Interviewer: The target is a DUF302 domain-containing protein from Phaeodactylibacter sp.: MKSNFLGFHLFPLSDWRQLGPRLSGNNARHILAVIEHQETDEELTDFLGKILSAAKINLGQDALLLKVTKGENISFSNLSQSMPARHVLLFGAEPRQLGLHFALPLNQPVKVGGTCFLLAHPLGALFEEREAESRPAAAALWKNLKQLFLDSETLS

The starting design is an 80-residue minibinder: MEYVELEVTYRDGTVENYAVYNLTPKKVERFKNAIREYAKTPESKDIKTLKVYLVVGGVRFFLQKVTILDGYGNYEVEEA

Where do they meet?

Designer: Binder strand 2 pairs with the target backbone at F11 and L13, helix 1 covers target F5, L6, F8 and L10, and other strands reach target S75 to Q81 and H101. Every structure and outcome here is computed, not measured.

Interviewer: Does A19Q with Y38V bind more tightly or more loosely?

Designer: More loosely, by prediction. In strand 2, Q19 keeps the backbone pairing and adds hydrogen bonds to target G99 and H101. In helix 1, V38 still touches target F5 but loses target M1, a loss that may outweigh the new bonds.

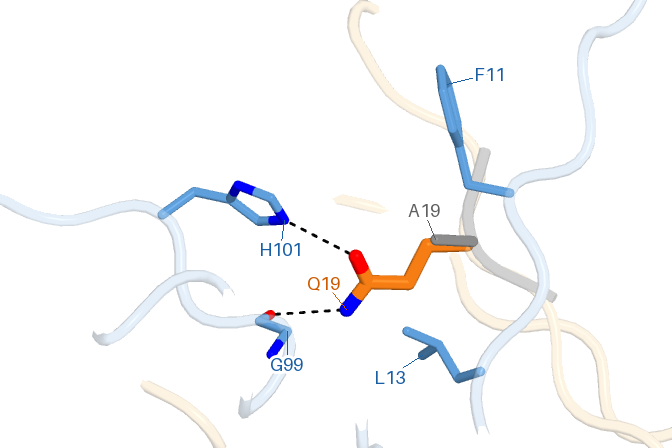
A19Q near target F11, L13, G99 and H101, with the old side chain gray, the new orange and the target blue. Each close-up shows one of several predicted models, with close polar atoms joined by dashes; only those that persist from model to model count as bonds in the text.

Interviewer: How do M1S and N17A change binding?

Designer: They erode predicted binding severely, leaving no reliable pose. Binder M1 only grazes the target, whereas N17 hydrogen-bonds to target D15, which alanine's side chain cannot do.

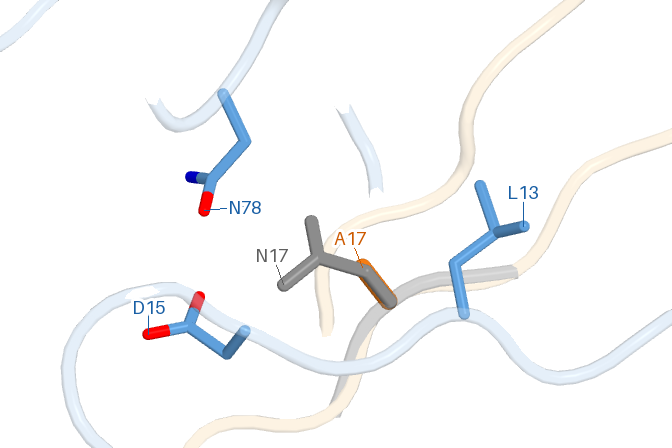
N17A laid onto the earlier pose, near target L13, D15 and N78.

Interviewer: Tighter or looser after E5L and V55E?

Designer: Much looser, the model suggests, with no settled placement. Leucine cannot make the hydrogen bonds from E5, in strand 1, to target S75 and S77. Glutamate also puts charge where V55 rests against that S77.

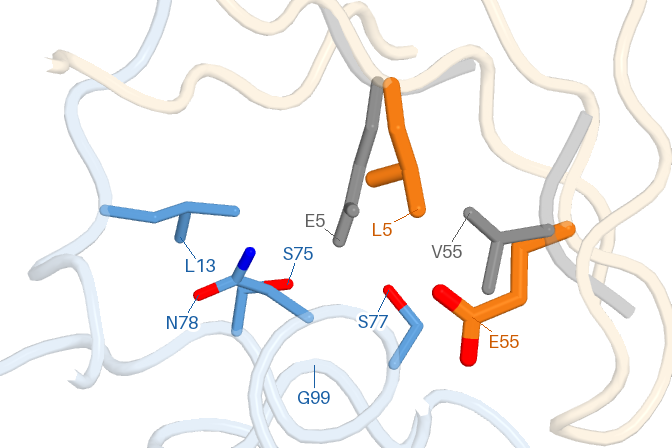
E5L and V55E laid onto the earlier pose, near target L13, S75, S77 and N78.

Interviewer: How does V15K with R30H compare with the current lead?

Designer: It probably underperforms badly. V15 in strand 2 lies against target D15 and R17; lysine loses that fit, perhaps repelled by the arginine. Binder position 30 only brushes target F8 either way.

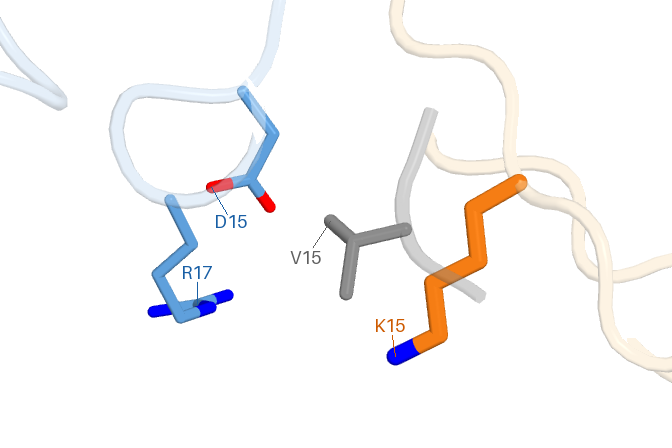
V15K near target D15 and R17.

Interviewer: Can I make F31G and L50K without losing binding?

Designer: No, binding likely drops sharply, and the pose becomes uncertain. Glycine removes the ring nestled among target F5, F8 and L10 and may destabilize helix 1. Binder L50 has little target contact, though lysine could disturb the fold.

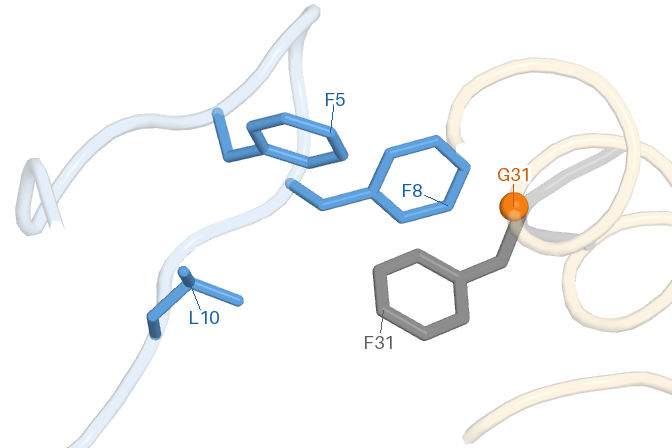
F31G laid onto the earlier pose, near target F5, F8 and L10.

Interviewer: What do K27Q and R60Y mean for engagement?

Designer: Probably far weaker engagement, with no dependable pose. Binder K27 merely skims target F8, but R60 in strand 4 hydrogen-bonds to target S77 and Q81. A rigid ring may fit that polar patch poorly.

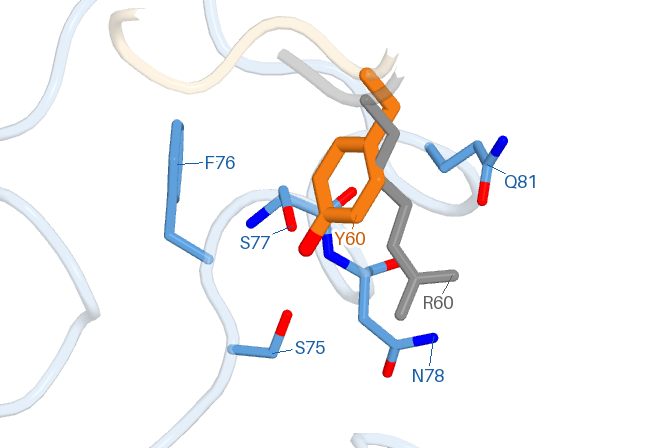
R60Y laid onto the earlier pose, near target S77, N78 and Q81.

Interviewer: Does Y3H with R30M bind more tightly or more loosely?

Designer: More tightly, by prediction, so this becomes the current lead. The smaller H3 in strand 1 stays against target H101 but leaves G99, and binder N17 gains contact with target N78. M30 remains peripheral. These contacts don't clearly explain the gain.

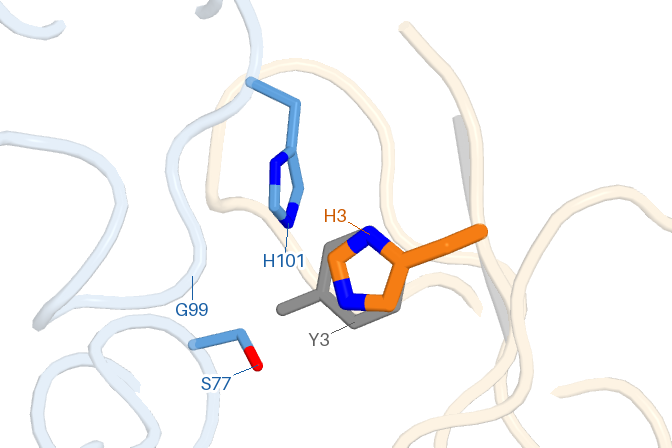
Y3H near target S77, G99 and H101.

Interviewer: What do M1N and H3K do to binding?

Designer: They erode it heavily in the model, and no convincing complex emerges. Binder M1 and H3 both rest on target H101, which a short amide and a charged chain may cover less well.

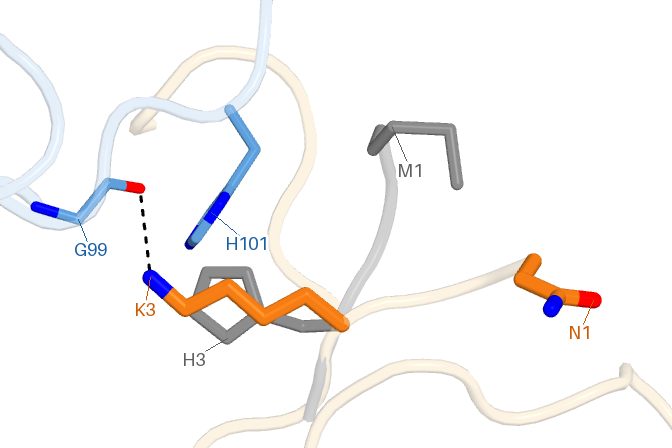
M1N and H3K near target G99 and H101.

Interviewer: Tighter or looser after H3Y and N17A?

Designer: Predicted far looser, without a reliable pose. Tyrosine is tolerated at position 3 in the starting design, so suspicion falls on N17A, which again removes the side-chain bond to target D15.

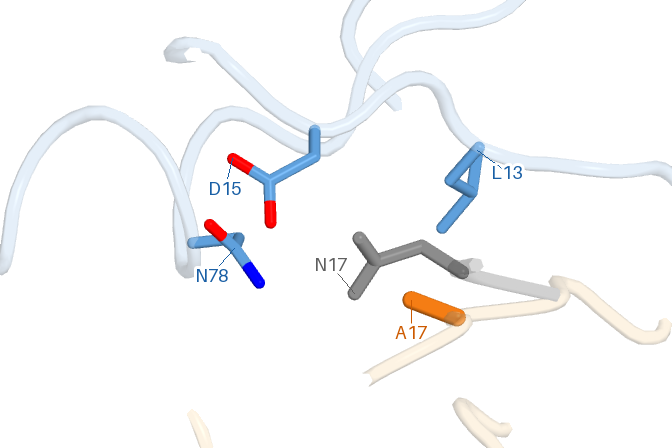
N17A near target L13, D15 and N78.

Interviewer: How do you rate E5I with E7R?

Designer: It probably falls far short of the current lead, with no clear placement. Isoleucine forfeits the bonds to target S75 and S77. Binder E7 bonds to target N78 and sits near the like-charged D15; arginine might relieve that repulsion but could meet another from target R17.

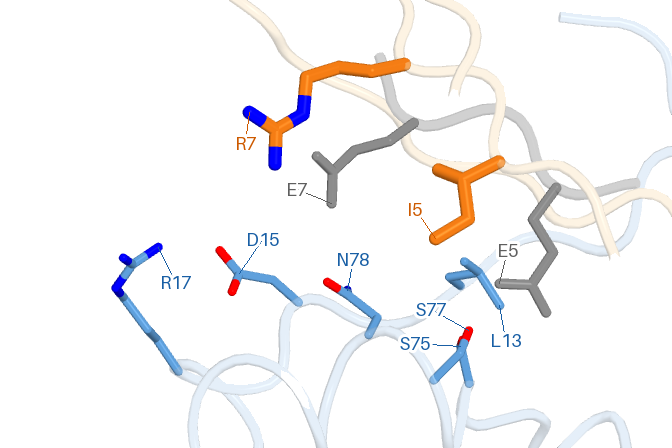
E5I and E7R near target D15, R17, S75, S77 and N78.

Interviewer: Are Y21T and A34D safe for binding?

Designer: No, expect a steep drop and an unresolved pose. The binder's loop residue Y21 lies against target F11 and H101, a span threonine probably cannot cover. Aspartate puts charge where A34 meets the hydrophobic target L6.

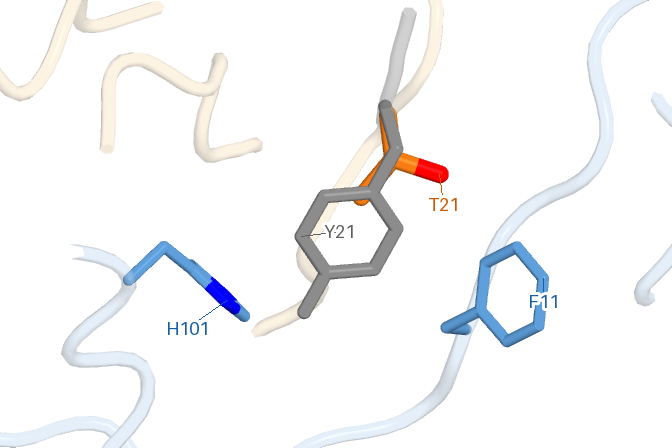
Y21T laid onto the earlier pose, near target F11 and H101.

Interviewer: What follows from Y38F and G58R?

Designer: Probably much weaker engagement, with no trustworthy pose. Phenylalanine retains the ring that meets target M1 and F5, dropping only the hydroxyl. Binder G58 sits in a loop near target F76 and S80, where arginine may crowd the site or strain the turn.

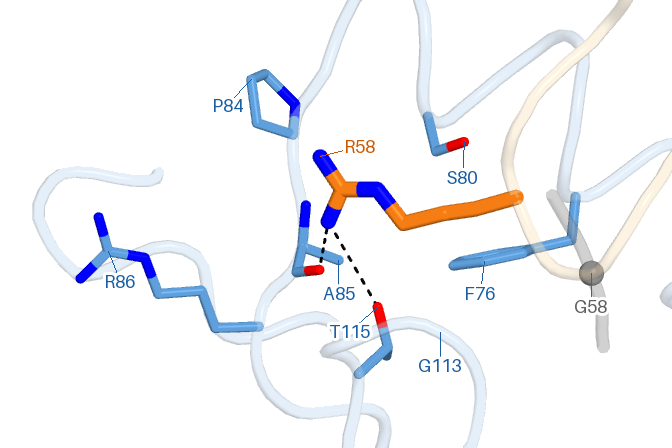
G58R near target F76, S80, R86 and G113.

Interviewer: Is binding tighter or looser with V59H and R60N?

Designer: Far tighter, by prediction, and both substitutions join the current lead. In strand 4, V59 hardly reaches the target, whereas H59 hydrogen-bonds to the backbone of target V112 and G113. The shorter N60 keeps the bonds to target S77 and Q81. Elsewhere, binder E7 gains a salt bridge with target R17, while E5 loses its bond to target S77. The pair may seat the sheet better, but neither change is isolated.

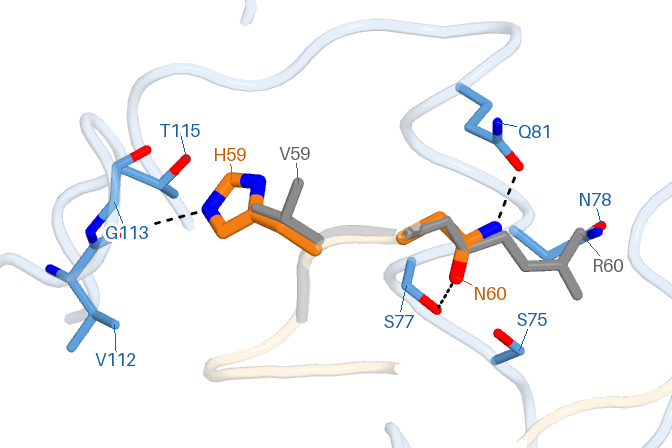
V59H and R60N near target S77, Q81, V112 and G113.

Interviewer: How do Y21L and Q64F affect binding?

Designer: They erode predicted binding greatly, and the pose is doubtful. Leucine is hydrophobic but lacks the flat ring that Y21 sets against target F11. Binder Q64 has no consistent target contact, so its part is unclear.

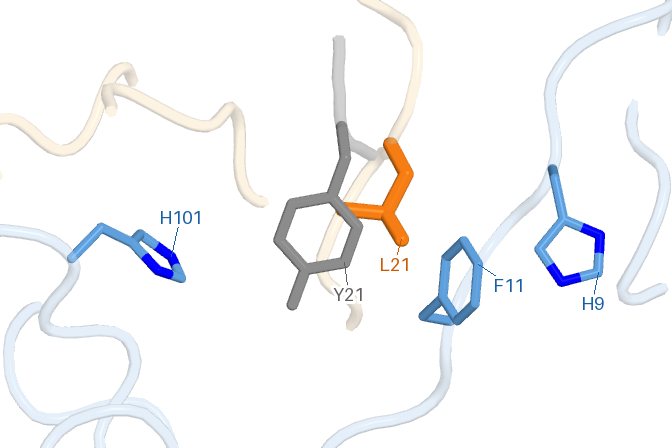
Y21L laid onto the earlier pose, near target H9, F11 and H101.

Interviewer: Tighter or looser after K27Q and N60R?

Designer: Much looser, computationally. Binder position 27 stays marginal, while the restored arginine makes no lasting contact. The E7 salt bridge and H59's bond to target G113 also vanish. Arginine engages the target in the starting design, so it may suit only that earlier arrangement.

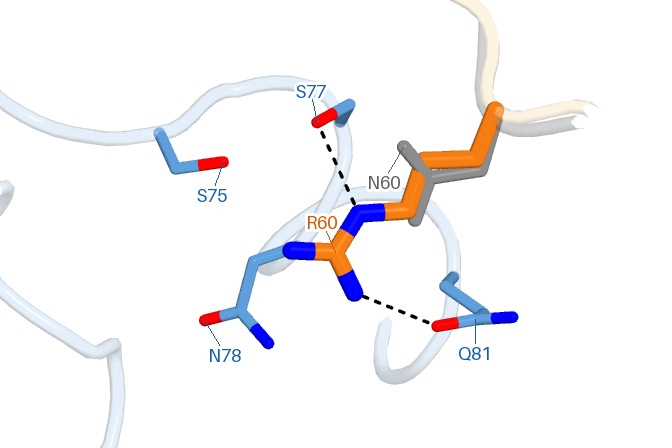
N60R near target S75, S77, N78 and Q81.

Interviewer: How does Y18K with Y38I measure up?

Designer: It probably underperforms the current lead. Y18 in strand 2 bonds to the backbone of target M1 and touches M1, L10, F11 and P12; lysine keeps only L10. I38 preserves that position's contacts, so the lost Y18 ring is the likelier cause.

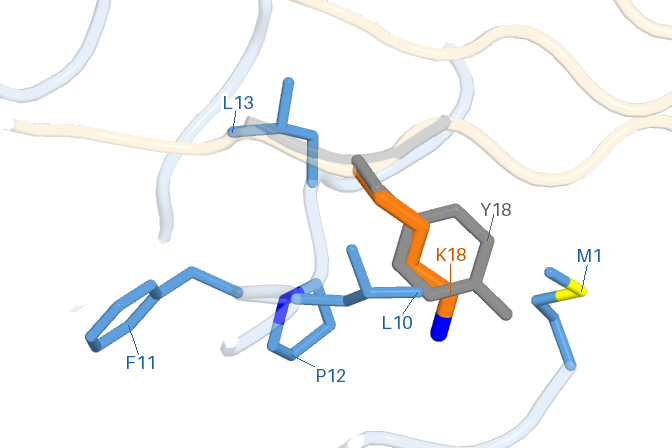
Y18K near target M1, L10, F11 and P12.

Interviewer: Which design comes out best overall?

Designer: The one carrying Y3H, R30M, V59H and R60N, predicted to bind far better than the start, with a confidently modelled interface: MEHVELEVTYRDGTVENYAVYNLTPKKVEMFKNAIREYAKTPESKDIKTLKVYLVVGGHNFFLQKVTILDGYGNYEVEEA

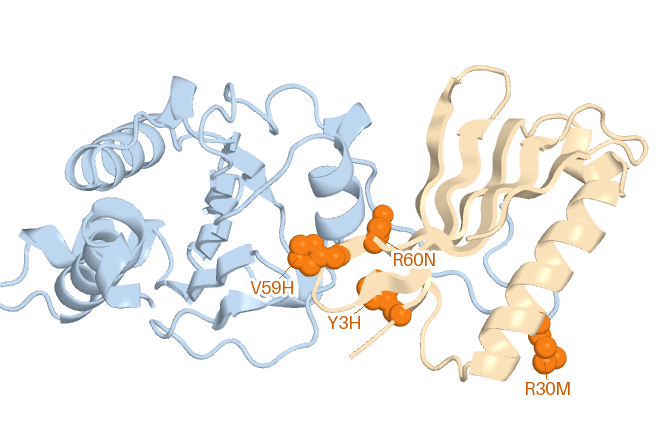
The final complex, target pale blue and binder pale orange, with changed side chains as orange spheres.

Interviewer: What does this target want from a binder?

Designer: Every round pairs substitutions, so single-position advice is inference. The predictions favor backbone pairing through binder positions 17 and 19, with aromatic rings at 18, 21, 31 and 38, and alanine at 34, against the target's hydrophobic N-terminal stretch. They favor valine at 15 and polar partners elsewhere: binder H3 for target H101, E5 for target S75, E7 for target R17 and N78, N17 for target D15, H59 for the target backbone at V112 and G113, and N60 for target S77 and Q81. They disfavor removing those rings, trading hydrogen-bonding side chains for hydrophobic ones, adding charge at packed positions, and placing bulk at 58 or, alongside H59, at 60.